Engineer: What is the target?

Analyst: It is a DUF4829 domain-containing protein from Romboutsia lituseburensis, possibly just one domain of it. The site spans a helix, several strands and nearby loops.

Engineer: We start from a 63-residue minibinder.

Target: MLIFTFCVTVKSEGFGPIEDAEQVVREYFLLKNEKNVDKLSSLLVTNESLSSIEEQLKYLDKTSLIYIKEETNESILNAYLKNNQLINPQNLKVYKVNYEVSYNDSSPTRYKNGMYESWFFVVRKNNNSKWLIDINDIH

Starting binder: DEELRKMLQAAIEQAEKDGESEELIEALKEAKENPTLETIMEAYLLSRSNKEIKEMWQDYFKN

This is the structural model for those sequences.
């Protein structure tokens, strides 16, 4: 019988950000109101140009997060993973979000004031990576 | 849900008009004929490629 030497194991934590996925969504709404293009862009998976993000923020008057809850319905998670097969399920968090938005007077008609319900898909490459939002919403 | 059915019909027509992929068109048709959370979400996610159809989804999700 081999004798197990008791080793004090120092837990190795990842070197990625400590920020949890829900906080990334909350920060998204704060940064939209601040109109901080660089910081907002850093939270997103998208390859949208800074000028595209600046245009979206140009028309924004205000946005308010009203409700956020983790979505655990397997059908919704599986729909995302089917279309994003490189993402392991442990690296996906989905949030159902209710928010209100208003736009300034110069906005195109596609930017409609109101209250919206949306799903925010938050992903990371691996356990050590930052959580990033994969947006499917135009607001 | 009659509102969803109407929106999906409009989305199918828009996708056909725009020459979108058969993948998107079939996903929209499946969500219309067999509306489940999975079929609806798959159609919603595939709609990213088409600005007009994205707007239809956002209008549907407006409270």
């Amino acid at each position: 019988m081999l004798i197990f030497t008791f080793c004090v194991t120092v837990k190795s934590e990842g070197f990625g950000p400590i920020e949890d996925a829900e906080q990334v969504v909350r920060e998204y709404f704060l940064l939209k109101n601040e109109k901080n293009v660089d910081k907002l862009s850093s939270l997103l998976v998208t390859n949208e140009s800074l000028s595209s993000i600046e245009e979206q923020l140009k028309y924004l008057d205000k946005t308010s997060l009203i409700y956020i809850k983790e979505e655990t319905n397997e059908s919704i998670l599986n729909a995302y993973l089917k279309n994003n097969q490189l993402i392991n399920p442990q690296n996906l968090k989905v949030y159902k979000v209710n928010y209100e938005v208003s736009y300034n007077d110069s906005s195109p008609t596609r930017y409609k004031n109101g209250m919206y319900e949306s799903w925010f898909f938050v992903v990371r490459k691996n356990n050590n990576s930052k959580w990033l939002i994969d947006i499917n919403d135009i607001h | 849900d009659e509102e969803l059915r109407k929106m999906l019909q409009a989305a199918i027509e828009q996708a056909e008009k725009d020459g979108e992929s058969e993948e998107l068109i079939e996903a929209l048709k499946e969500a219309k004929e067999n509306p489940t959370l999975e079929t609806i979400m798959e159609a919603y996610l595939l709609s990213r490629s088409n600005k007009e159809i994205k707007e239809m989804w956002q209008d549907y999700f407006k409270n």

Analyst: The structures are models, so read every effect on binding as a prediction. The binder faces the target with helices 3 and 4 and its tail. Every residue we discuss from 73 upward is the target's, and lower numbers are the binder's.

Engineer: What do M41V in helix 3 and F61M in helix 4 do together?

Analyst: They are predicted to improve binding, and this variant becomes the reference. V41 still packs against target I76, A79 and W119 but gives up F121. M61 keeps the W119 contact and the backbone hydrogen bond to E117, while binder Y44 now reaches W119. Smaller nonpolar side chains may fit better around that tryptophan, though neither swap can be credited alone.

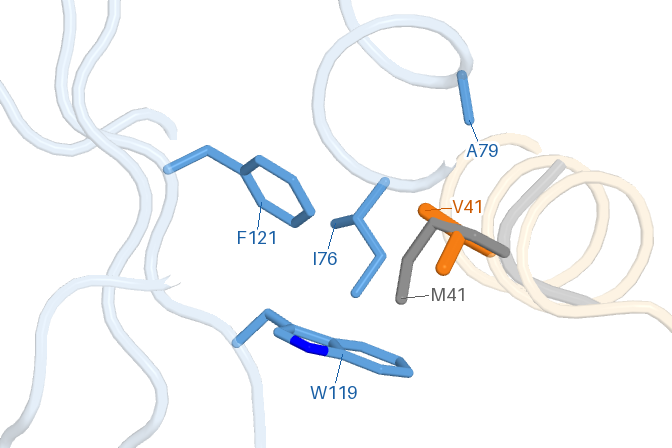
M41V beside target I76, A79, W119 and F121, with the old side chain gray, the new one orange and target residues blue. Throughout, dashed lines are the polar contacts of just the one model drawn; the text goes by what most predictions agree on, which may be fewer bonds.

Engineer: And Y44M, in helix 3?

Analyst: That underperforms in silico. Methionine still touches target W119, but loses tyrosine's packing and hydrogen bond to the N136 backbone. The position seems to need both a ring and a polar tip.

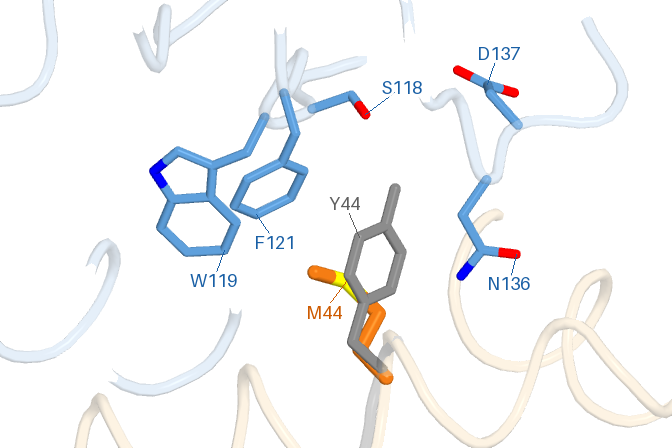
Y44M with target W119, F121 and N136.

Engineer: What about D59E, in helix 4?

Analyst: It is expected to be a weaker binder. The salt bridge to target K112 survives, but binder Q58 loses contact with I138. The longer acid may disturb its neighbor, although the contacts explain little.

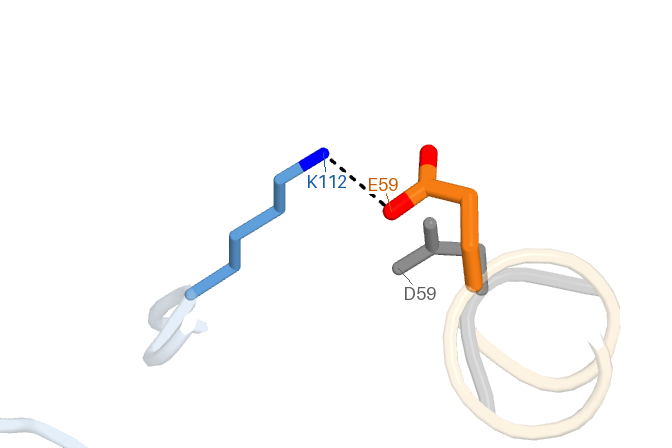
D59E with target K112.

Engineer: How do K51G and M61T, both in helix 4, fare?

Analyst: They are predicted to impair binding. Glycine removes a positive charge near target R110, but also the packing there. Threonine loses W119 and the backbone bond to E117. Both residues favor helices less than those they replace, so either could be responsible.

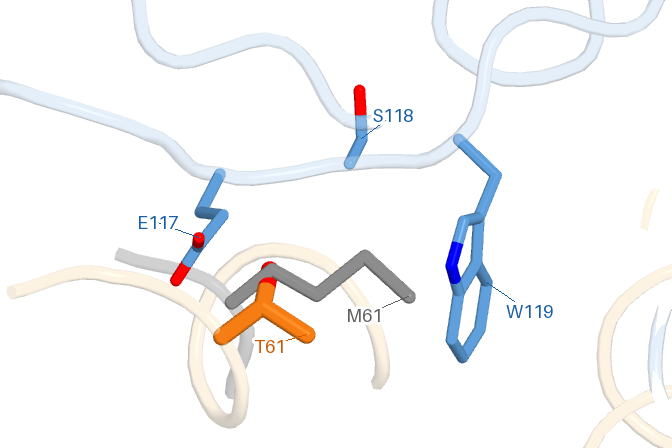
M61T with target E117, S118 and W119.

Engineer: Take Q58T and D59E, with N63Y at the tail's end.

Analyst: The variant underperforms in silico, with no reliable pose. In the reference, Q58 hydrogen-bonds to target D137, D59 pairs with K112, and N63 makes a backbone bond to M115. D59E is unfavorable alone, but the other swaps' share is unknown.

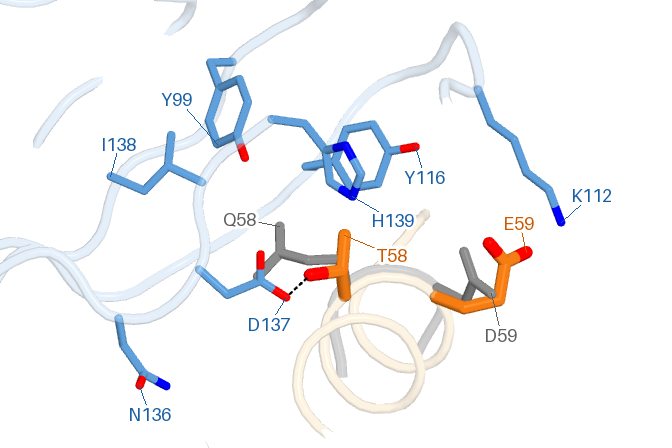
Q58T and D59E with target K112, D137 and I138.

Engineer: What does K62Y do in the tail?

Analyst: It is predicted to impair binding. Tyrosine keeps target Y116 and hydrogen-bonds to D137 and the E117 backbone, but drops lysine's bond to the N113 backbone. Binder Y44 also loses W119, E55 loses R110, and Q58 loses its bond to D137. Those losses apparently outweigh the gains.

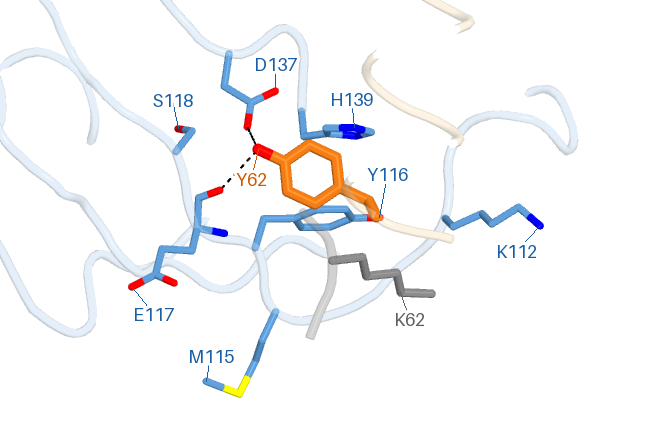
K62Y with target Y116, E117 and D137.

Engineer: And R48I, in helix 3, with K62I?

Analyst: A weaker binder is expected, and the pose shifts. Isoleucine cannot make R48's salt bridge to target D134 or its hydrogen bond to N136. I62 leaves N113 and Y116 for H139, and Y44 loses W119 and N136. New contacts with N83 and I135 do not seem to compensate.

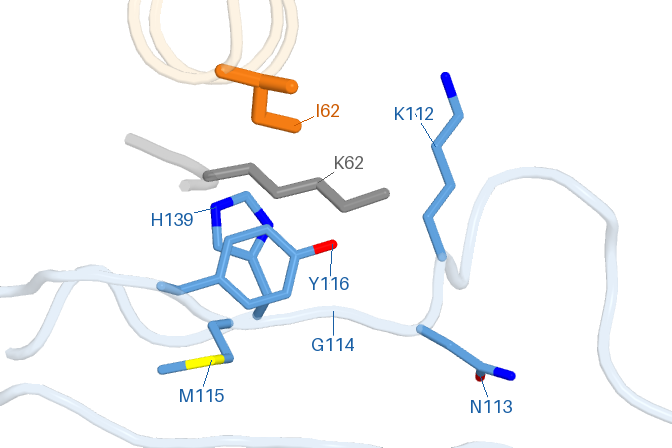
K62I with target N113, Y116 and H139.

Engineer: What happens with V41M and Q58Y?

Analyst: They underperform in silico. M41 touches the same residues as valine, while Y58 trades target D137 and I138 for Y116 and H139. Y44 again loses W119 and N136, suggesting that added bulk at either position displaces it.

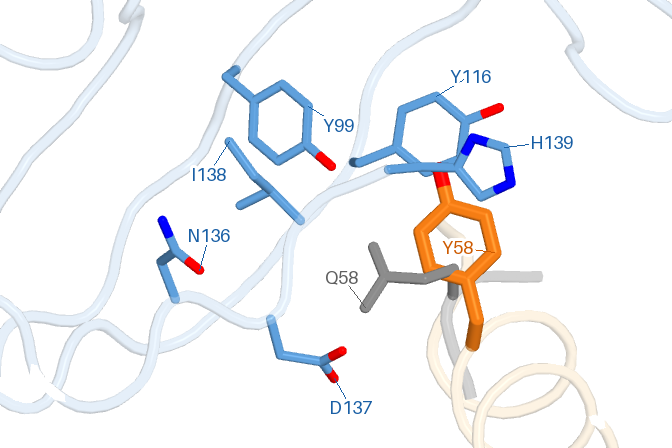
Q58Y with target Y116, D137, I138 and H139.

Engineer: How about L45K in helix 3, with E55R and Q58W in helix 4?

Analyst: They are predicted to impair binding severely, and no dependable pose emerges. L45 normally packs against target Y80 and F121, an awkward place for a charge. Arginine at 55 could repel R110, and tryptophan could crowd D137 and I138, but these causes cannot be separated.

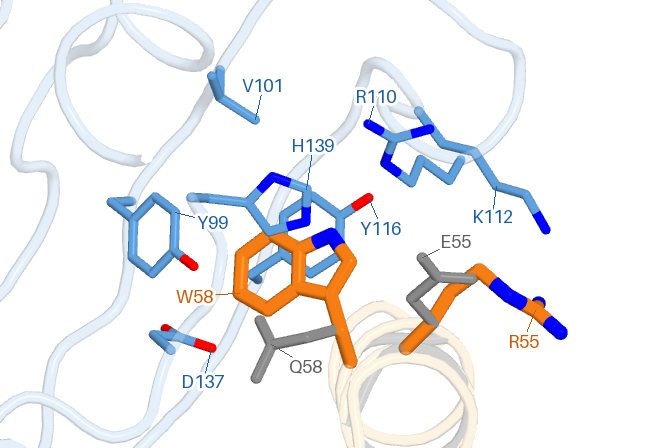
Q58W and E55R overlaid on the reference pose, with target R110, Y116, D137 and H139.

Engineer: And E38R, in helix 3?

Analyst: It is expected to be a much weaker binder, and its placement is uncertain. E38 only grazes target S75 and A79, so its contacts do not explain the drop. The charge reversal may matter beyond its immediate neighbors.

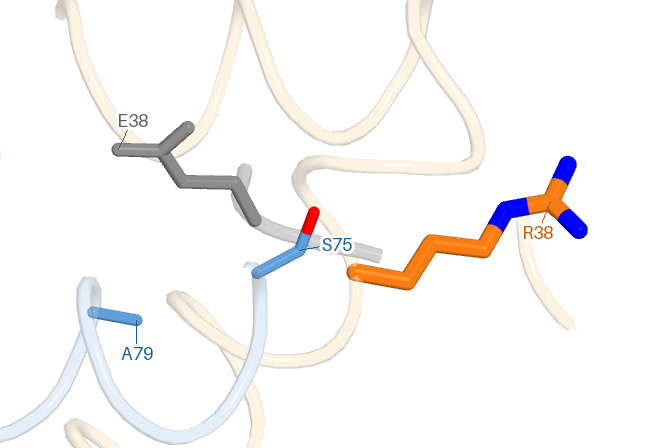
E38R overlaid on the reference pose, with target S75 and A79.

Engineer: What does E55R do alone?

Analyst: It underperforms in silico. Like glutamate, arginine packs against target R110, but it brings like charges together, which probably accounts for the loss.

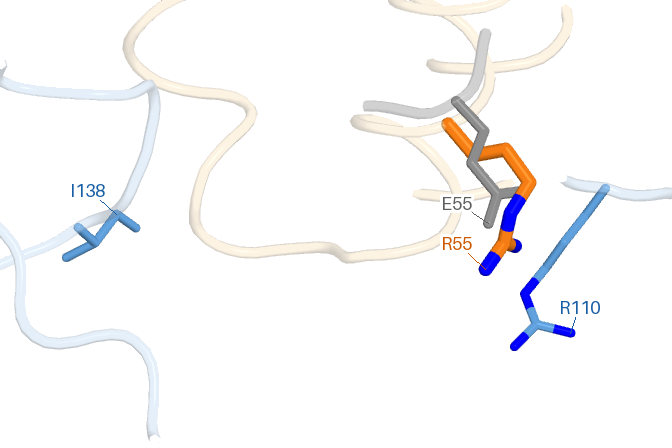
E55R with target R110 and I138.

Engineer: Consider E42D and Y44M in helix 3, plus K51E.

Analyst: That variant underperforms badly in silico, without a trustworthy pose. Y44M already costs the N136 contacts alone, and a shorter acid may strain E42's salt bridge to target K82. Glutamate at 51 could suit R110, but any benefit is hidden.

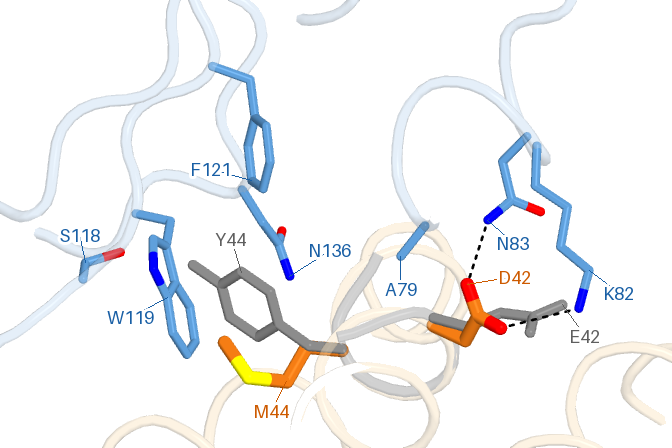
Y44M and E42D with target K82, W119 and N136.

Engineer: What about R48N, Q58L and K62D?

Analyst: A far weaker binder is expected, with no settled pose. The swaps remove the positive charge facing target D134, the amide bonded to D137, and the amine reaching the N113 backbone. Any of these could contribute.

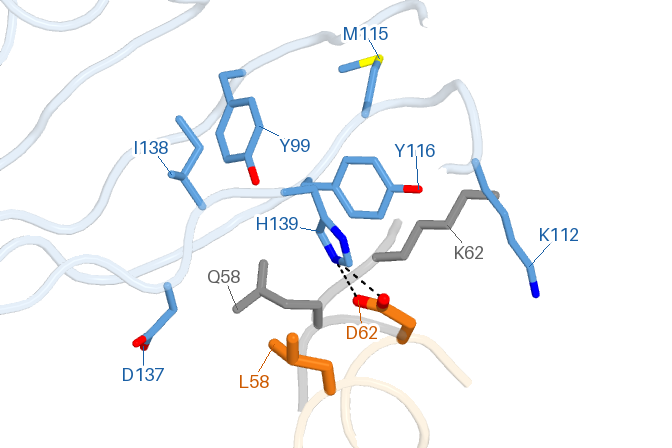
Q58L and K62D with target Y116, D137 and I138.

Engineer: And K51Q with D59T?

Analyst: Predicted binding is essentially unchanged, so the reference stays. Glutamine removes the like charge near target R110 and only brushes it, while threonine gives up the K112 salt bridge. The effects may cancel, or both may be small.

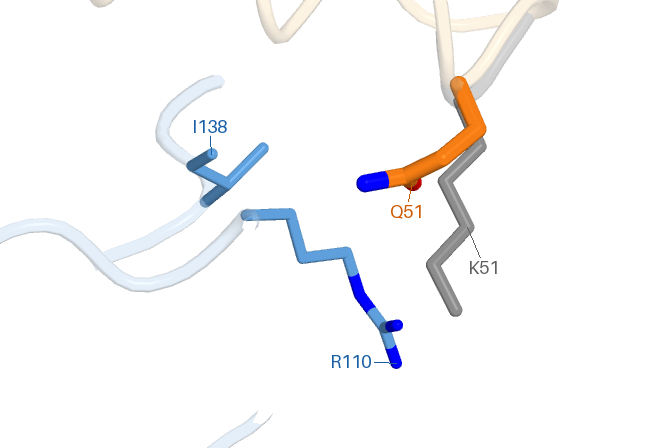
K51Q with target R110 and I138.

Engineer: What does Q58S do?

Analyst: It outperforms in silico and becomes the reference. Serine keeps the packing against target I138 and hydrogen-bonds to H139 instead of D137. A short hydroxyl side chain seems to suit this loop. The earlier threonine came with other swaps, so it is no clean comparison.

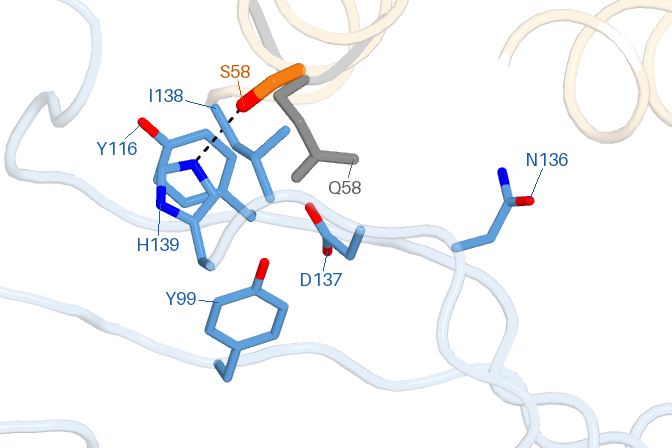
Q58S with target D137, I138 and H139.

Engineer: How do L37Q and L46K in helix 3 fare with K62R?

Analyst: The variant is expected to be a stronger binder and is carried forward. Q37 keeps target I76 and adds a hydrogen bond to N73. K46 hydrogen-bonds to N83, which leucine only skimmed. R62 retains N113 and Y116 and adds packing against K112, while Y44 gains F121. Matching polar partners plausibly helps, though no swap is isolated.

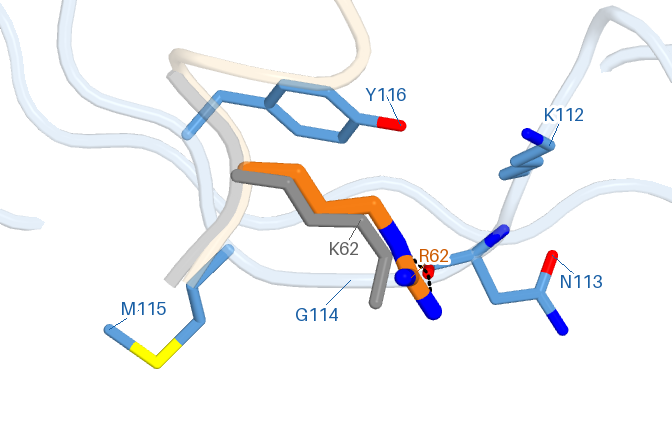
K62R with target K112, N113 and Y116.

Engineer: Which design is best overall?

Analyst: That one, carrying L37Q, M41V, L46K, Q58S, F61M and K62R. It far outperforms the starting binder in silico, with a confidently modeled interface.

Final binder: DEELRKMLQAAIEQAEKDGESEELIEALKEAKENPTQETIVEAYLKSRSNKEIKEMWSDYMRN

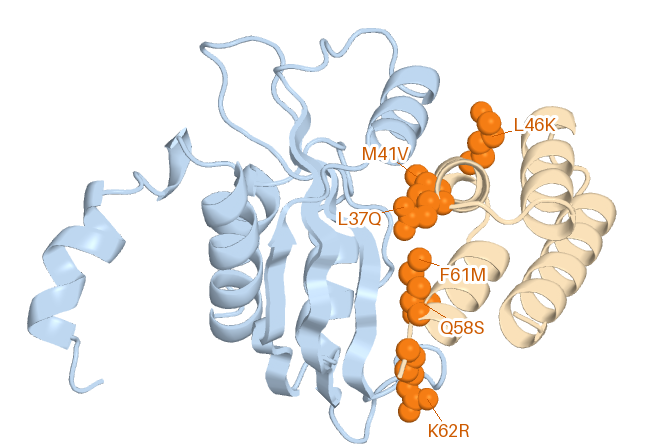
The final complex, with the target pale blue, the binder pale orange and side chains changed from the start shown as orange spheres.

Engineer: So what does this target want from a binder?

Analyst: The predictions favor nonpolar side chains at binder positions 41, 45 and 61 against target I76, A79, Y80, W119 and F121, with Y44 linking that patch to N136. Around it, they favor R48 facing D134, E42 facing K82, a small polar residue at 58 for H139, and a long basic one at 62 for the N113 backbone. Hydrogen-bonding groups at 37 and 46 also appear useful, though the evidence for these and several other positions comes from combined swaps.

They disfavor arginine at 38 or 55, methionine at 44, glutamate at 59 and tyrosine at 62. Bulk at 58 and charge at 45 are also suspect, as is any new contact that pulls Y44 away from W119 and N136.